Much of this site on the target, a DinB-like domain-containing protein from an unclassified Paenibacillus, is a helical surface of small and hydrophobic residues interspersed with arginines. A binder has to cover the nonpolar parts while accommodating the charges beside them.

Target sequence: MMQSLTEETGDRKYSPGKWSIKEVLGHVADTERIMAYRMLCIARGDRTPLPGYDENEYMAGASFAASGLSDILKDYSAVRCSTLTLLRGIMEEAWLRTGTANNGLISARALAAIIAGHERHHIHIIQERYLSIV

Starting design, a 75-residue minibinder: MSDEDYKEILRILYVKNPKLIKKLAKEDYKQFKKSFPGENDSWFVEFLLELYGADSDIKPNMTAEEFKKWLESDD

Predicted structure:
């Protein structure tokens, strides 16, 4: 799917006021970095409370619309590679460790699930609403 | 993410223990709701069903709607 995207398609929005494909992909990469950082800390036994974040503030502070699609996809791939190598190194007992993020109890395991499910969700939206792949 | 990357994440997170599956499924859902308050949760419920549903005693043929109701219950 991502290999078939072009710079023109990357600027596509399915509705006024919605993010472009580039912005969605950037959001997924931003979210993965944050969730992977939380996952790292918690899996390592660091119980320091971790802050929440506001995805709209991150989008407003980002320049995804001004970025090339190829650069966004490069970053997206690099983030995923980092996530996978982190995942592979987490031992079974570490997955069950918990910490506090956004004032809520969360495990390293739940963060990995969120990373995978969140991307799957946004990829499905891109395919269904932006690209109309039937 | 490639299908291979996704499958690797599922494999790493895979659990065989039915009692542990029940605990983890409900905890994962509660933690998601806390981290993403007000967000549509259907995609996460579907992911959890894929991750946990095959080898649990939570009824492997459960729909996503039935699974969500179970996730929200105290049983």

All structures were computed, and every gain or loss reflects how a structure prediction model judged the variant's interface, with nothing measured. Mutations were made in the binder, each time on the running best, which was initially the starting design.

## Trial 1

Y6F+Q31Y left predicted binding about the same and was not retained. In binder helix 1, Phe6 lay against target Ala116 and Arg120 just as tyrosine had. In helix 2, Tyr31 still covered target Leu105, Ile106 and Ala110, but replaced glutamine's hydrogen bonds to target Ser107 with simple packing. The two effects may have been small or may have cancelled.

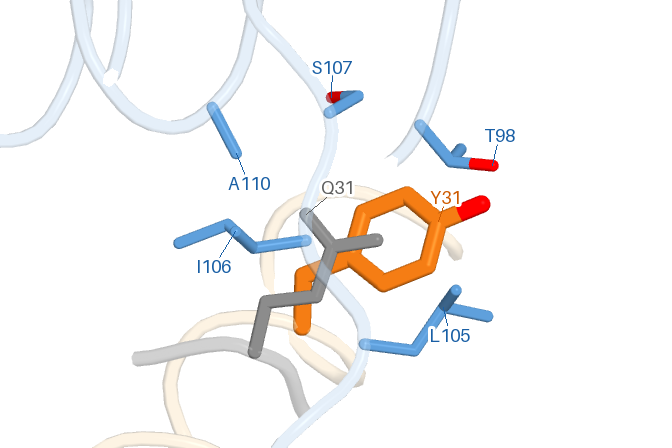
Q31Y beside target Thr98, Leu105, Ile106, Ser107 and Ala110, with the old side chain gray, the new one orange and target residues blue. Here and below, any dashes link polar atoms that lie close in one sampled model; the text goes by what most predictions agree on, which may be fewer bonds.

## Trial 2

F47W brought a predicted loss and was discarded. Phe47, in binder helix 3, had rested on target Ala113, Ala116 and Gly117. Tryptophan hydrogen-bonded to the Ala113 backbone and extended to target Arg120. The new bond notwithstanding, the larger ring may have fitted this patch of small residues less well.

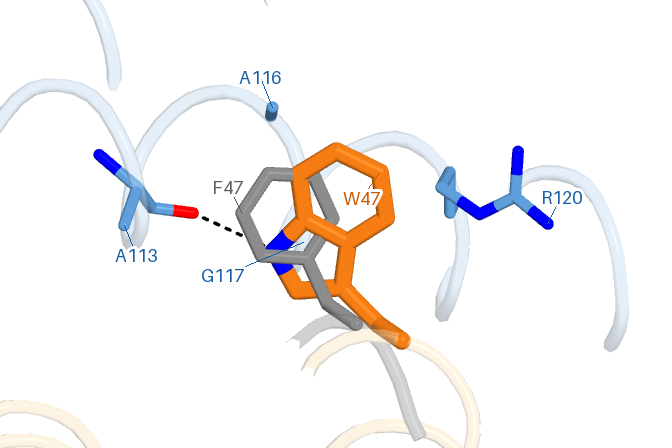
F47W with target Ala113, Ala116, Gly117 and Arg120.

## Trial 3

F36M produced a large predicted gain and became the running best. This binder loop position touched target Met35 and Ile114 both before and after, so the contacts alone do not explain the size of the effect. Flexible methionine may have settled against these hydrophobic partners more easily than a rigid ring. Next door, binder Ser35 gained contact with target Ile106.

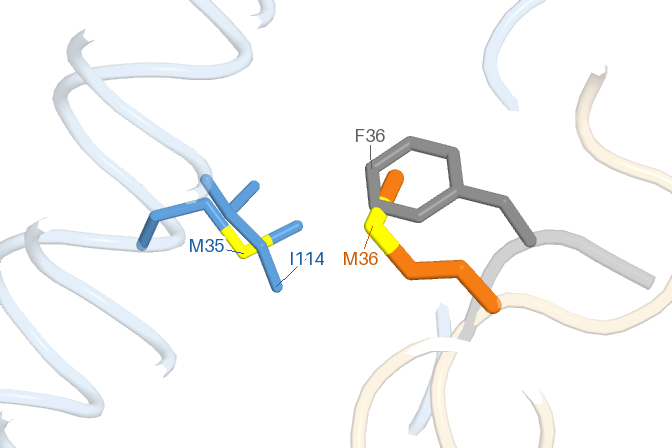
F36M with target Met35 and Ile114.

## Trial 4

With S35T came a predicted gain, and the mutation was carried forward. In binder helix 2, threonine preserved serine's backbone hydrogen bond to target Asn102 and its contact with target Ile106, while also reaching target Gly104. The added methyl group plausibly filled space against the target's strand.

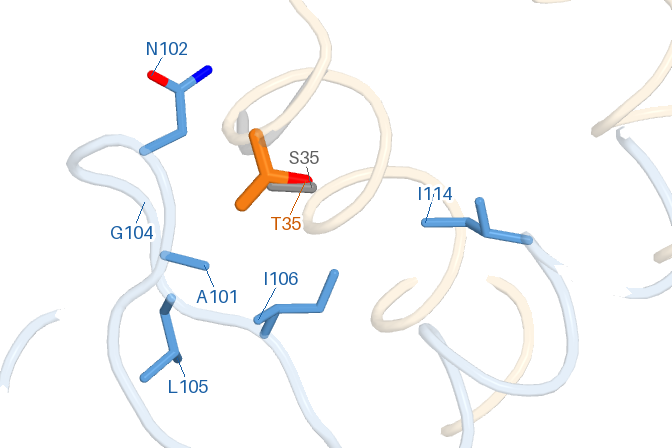
S35T with target Ala101, Asn102, Gly104, Leu105, Ile106 and Ile114.

## Trial 5

D28E+K34E gave a predicted gain, and both mutations joined the running best. Both lie in binder helix 2. Glu28 maintained aspartate's salt bridge to target Arg109 and its contact with target Ala110. Lys34 had only grazed target Asn102 and Gly104, whereas Glu34 hydrogen-bonded to the backbone of target Leu105. Binder Asp3 also paired with target Arg120. The new bonds could account for the gain, but neither mutation was tested alone.

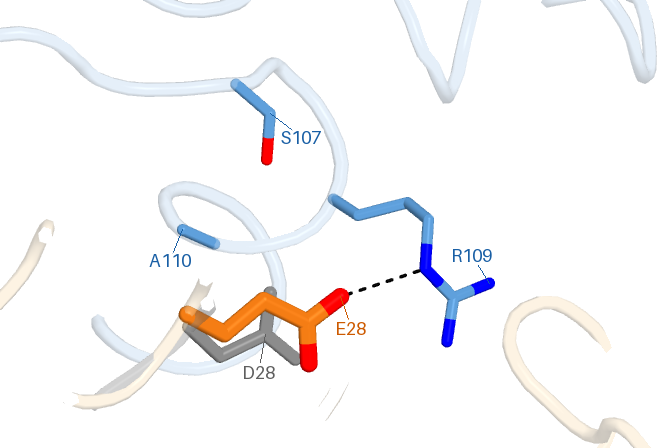
D28E with target Ser107, Arg109 and Ala110.

## Trial 6

V15W+T35A resulted in a predicted loss and was dropped. On a binder loop, Val15 had scarcely reached target Arg109, while Trp15 lay against target Glu92 and Leu96. Ala35 kept the backbone bond to target Asn102 but lost Gly104, and binder Ile12 and Leu13 lost target Leu87 and Ala113, respectively. Either the bulky tryptophan or the smaller alanine could have been responsible.

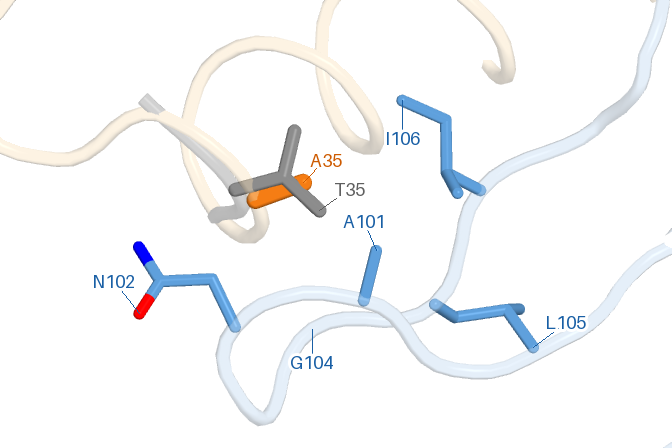
T35A with target Ala101, Asn102, Gly104, Leu105 and Ile106.

## Trial 7

A64P made no appreciable difference to predicted binding and was not adopted. Neither alanine nor proline at this position in binder helix 4 made lasting contact with the target, which probably explains the tolerance. Binder Ile12 lost touch with target Leu87 here too, apparently at little cost.

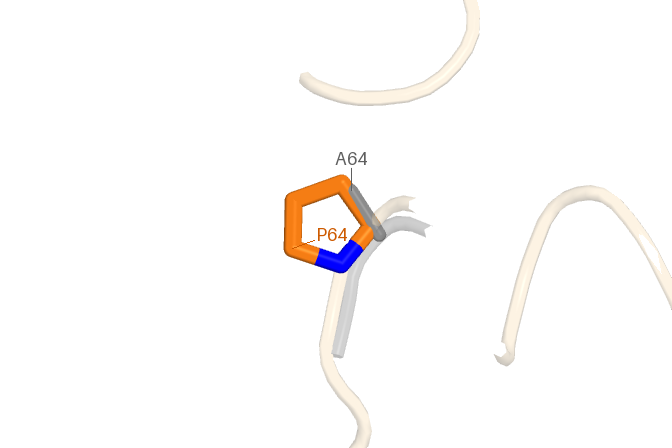
A64P, with no target residue close enough to be drawn.

## Trial 8

A large predicted loss followed E28F, which was rejected. Phenylalanine in binder helix 2 lay against target Arg109, Ala110 and Ala113, but could not reproduce glutamate's salt bridge to Arg109. Binder Leu13 also separated from target Trp95, and binder Asp3 from target Arg120. Nonpolar contact seems to have been a poor substitute for a carboxylate beside the arginine.

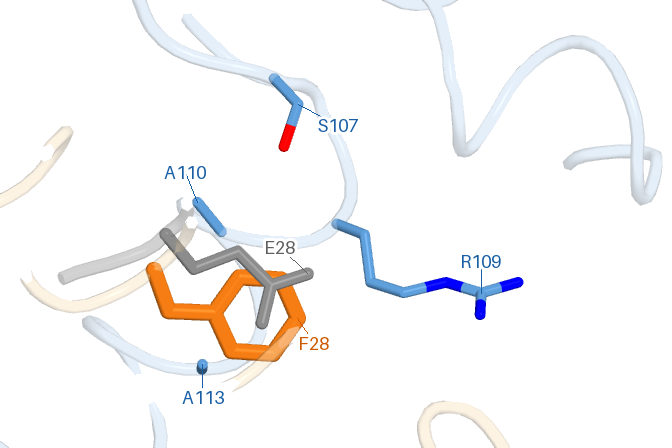
E28F with target Ser107, Arg109, Ala110 and Ala113.

## Trial 9

L13V caused a large predicted loss, so leucine stayed. Leu13, in binder helix 1, had nestled among target Trp95, Arg109, Ala112 and Ala113. Valine retained only the backbone hydrogen bond to Arg109. Although still hydrophobic, it was probably too short to fill this pocket, and branching next to the backbone also suits a helix less well.

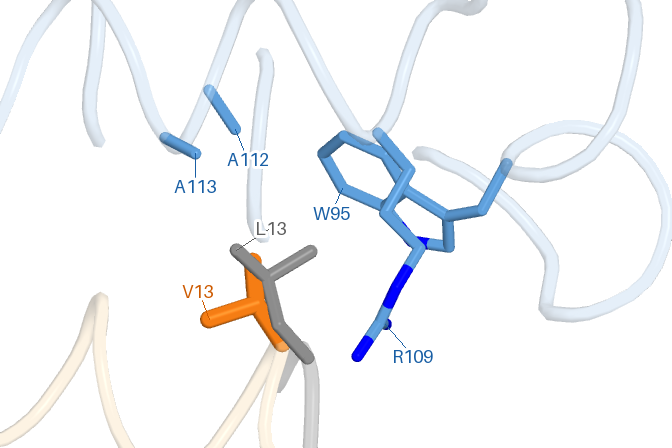
L13V with target Trp95, Arg109, Ala112 and Ala113.

## Trial 10

Combining L24A+E34D led to a predicted loss, and neither mutation was kept. Both shortened side chains in binder helix 2. Ala24 gave up leucine's contact with target Arg109. Asp34 lost glutamate's hydrogen bond to the target Leu105 backbone and only brushed target Asn102 and Gly104. Binder Leu13 also lost its packing against Arg109. Insufficient reach at either mutated position could explain the result.

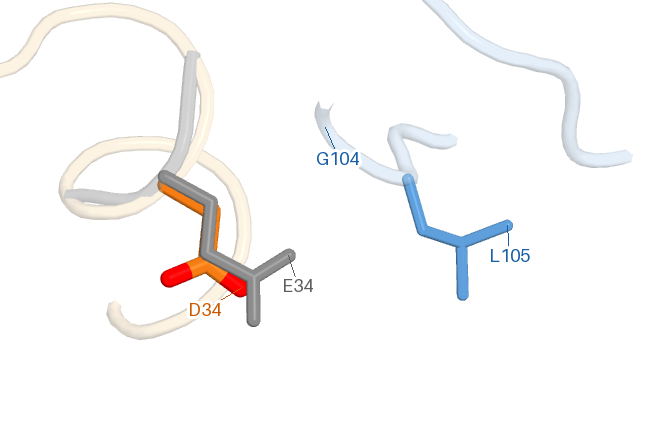
E34D with target Gly104 and Leu105.

## Trial 11

F47L was essentially neutral in the prediction, and the running best kept phenylalanine. From binder helix 3, leucine covered the same target residues, Ala113, Ala116 and Gly117. Together with the tryptophan result, this suggested that the patch accepts a moderately sized hydrophobic group, aromatic or not, more readily than a bulkier one.

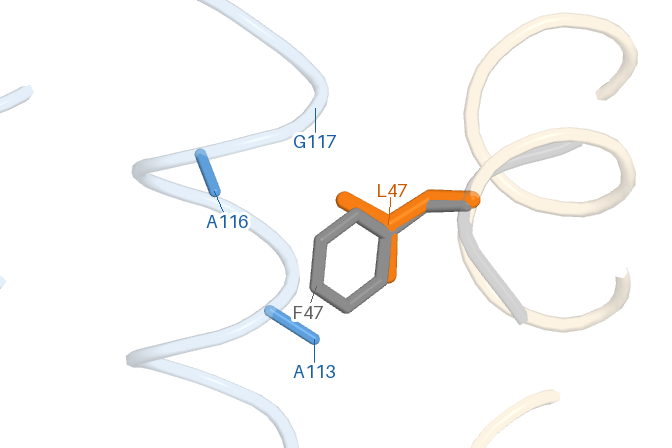
F47L with target Ala113, Ala116 and Gly117.

## Trial 12

Predicted binding held roughly steady with M1H, which was not carried forward. At the binder's N-terminus, Met1 had touched target Arg80, Ala116 and Glu119, with a backbone hydrogen bond to the last. Histidine made only glancing contact with target Ser77, while binder Asp5 moved against Arg80. The terminal contacts therefore appeared dispensable.

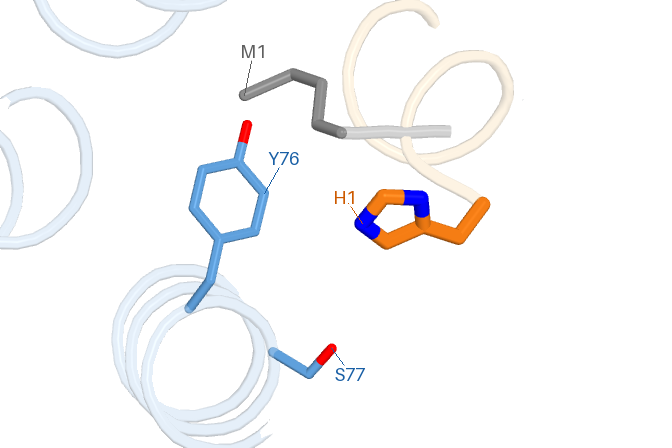
M1H with target Tyr76 and Ser77, the old binder laid onto the new pose.

## Trial 13

L13K incurred a large predicted loss and was set aside. Lysine in binder helix 1 surrendered leucine's contacts with target Trp95, Ala112 and Ala113 and its backbone bond to target Arg109, which it now hardly reached. Length alone was evidently not enough: a positive charge is likely to be unwelcome in a largely nonpolar pocket edged by arginine.

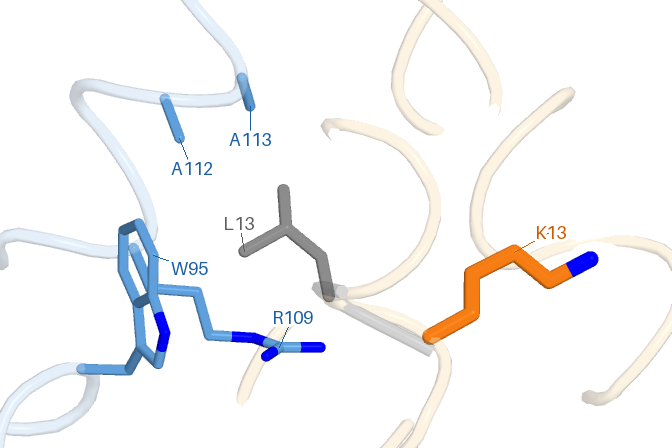
L13K with target Trp95, Arg109, Ala112 and Ala113.

## Trial 14

D5Q yielded neither a predicted gain nor a loss, and aspartate was retained. Both side chains leaned from binder helix 1 onto target Leu84. Aspartate had formed no salt bridge in the running best, which may be why removing its charge mattered little.

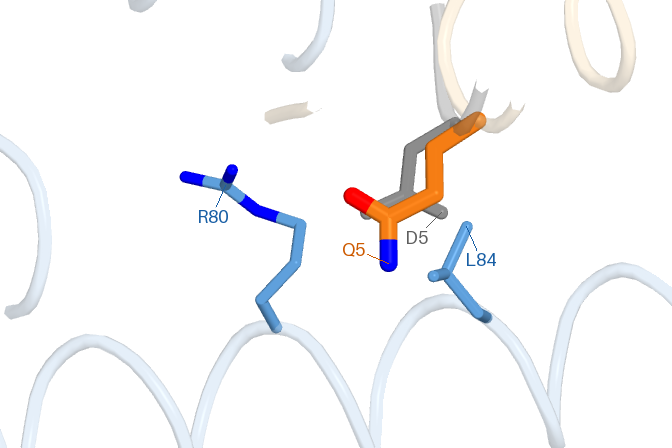
D5Q with target Arg80 and Leu84.

## Trial 15

For L13E the outcome was a large predicted loss, leaving the running best unchanged. Glutamate in binder helix 1 touched target Glu92 and Trp95, but lost leucine's contacts with target Arg109, Ala112 and Ala113. Despite its opposite charge, it formed no salt bridge to Arg109. The valine, lysine and glutamate variants all pointed to a need for nonpolar bulk that reaches into the pocket.

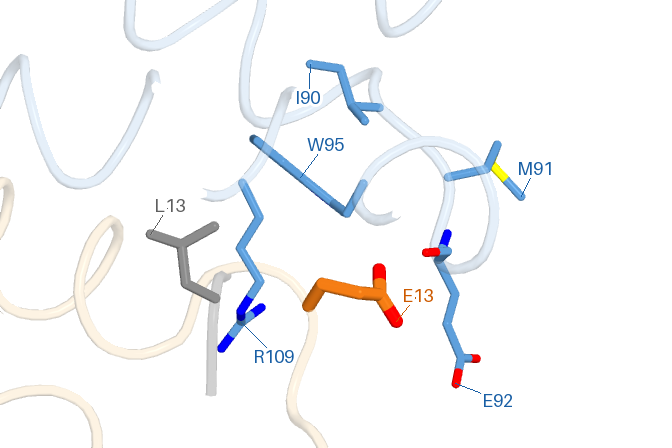
L13E with target Ile90, Met91, Glu92, Trp95 and Arg109, the old binder laid onto the new pose.

## Trial 16

I12Y left the prediction much as it was and was not taken up. Ile12, in binder helix 1, had contacted target Leu87 and Trp95. Tyrosine kept Trp95 and exchanged Leu87 for target Arg88. This position seemed to have room for an aromatic ring, though the ring offered no advantage.

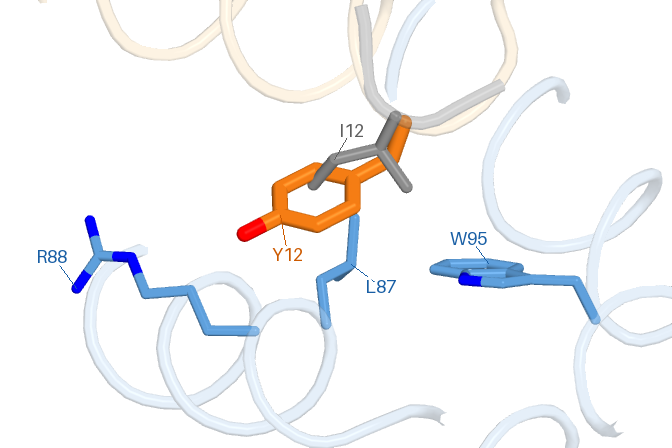
I12Y with target Leu87, Arg88 and Trp95.

## Trial 17

E8R+E28R showed a large predicted loss and was discarded. Glu8 in binder helix 1 had formed a salt bridge with target Arg88, as had Glu28 in helix 2 with target Arg109. The variant could not be placed on the target with confidence, so its contacts are unknown. Repulsion between arginines is a likely cause, although the share of each reversal could not be separated.

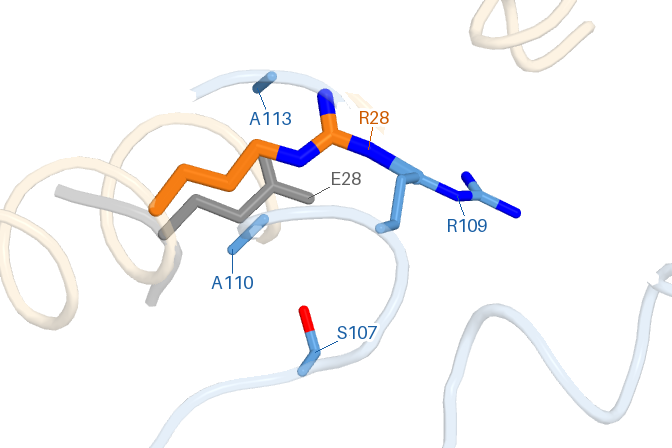
E28R with target Ser107, Arg109, Ala110 and Ala113.

## Trial 18

Y52F registered a predicted loss, and tyrosine was kept. Tyr52, in binder helix 3, had hydrogen-bonded to target Arg109, whereas phenylalanine made no persistent contact with the target. Since the two differ only by a hydroxyl group, that bond probably contributed to the interface.

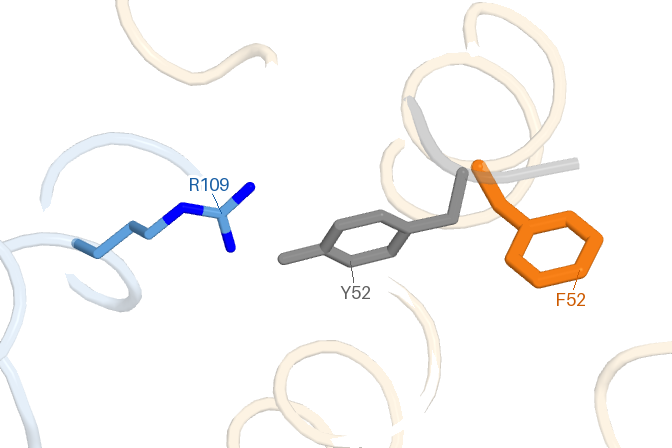
Y52F with target Arg109.

## The resulting design

The best design overall came from trial 5 and carried D28E+K34E+S35T+F36M. It showed a large predicted gain over the starting design, and its interface was modelled with confidence.

Final sequence: MSDEDYKEILRILYVKNPKLIKKLAKEEYKQFKETMPGENDSWFVEFLLELYGADSDIKPNMTAEEFKKWLESDD

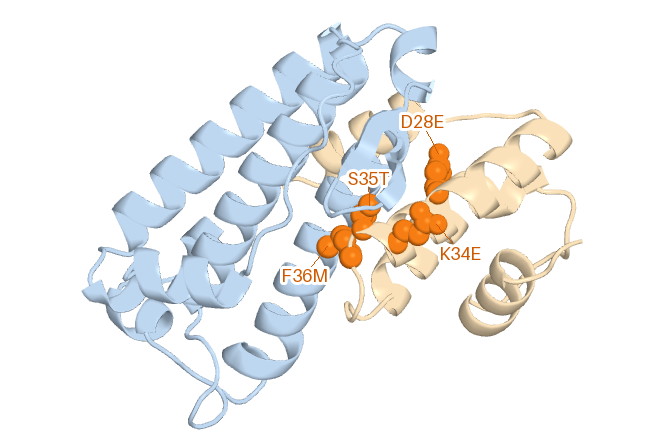
The final complex, with the target pale blue, the binder pale orange and side chains that differ from the start as orange spheres.

## What the predictions favor

The predictions favored a binder that surrounds target Arg109 with complementary chemistry: a carboxylate at binder position 28, the hydroxyl of Tyr52, and Leu13 filling the adjoining pocket at target Trp95, Ala112 and Ala113. Shortening or charging residue 13, or making residue 28 aromatic, brought large predicted losses. So did placing arginines at both 8 and 28, opposite target Arg88 and Arg109.

On the nonpolar surface, fit appeared to matter more than size. Methionine was preferred to phenylalanine at binder position 36, against target Met35 and Ile114. Position 47 accepted phenylalanine or leucine over target Ala113, Ala116 and Gly117, while tryptophan was disfavored. Binder Trp43 and Phe44 covered neighboring surface but were never varied.

Along the target strand spanning Gly104 to Ile106, threonine was preferred to serine at binder position 35. Glu34 and Leu24 also seem worth keeping, although their evidence came only from paired mutations. Binder positions 1, 5, 12 and 64 tolerated the substitutions tried, with no predicted benefit.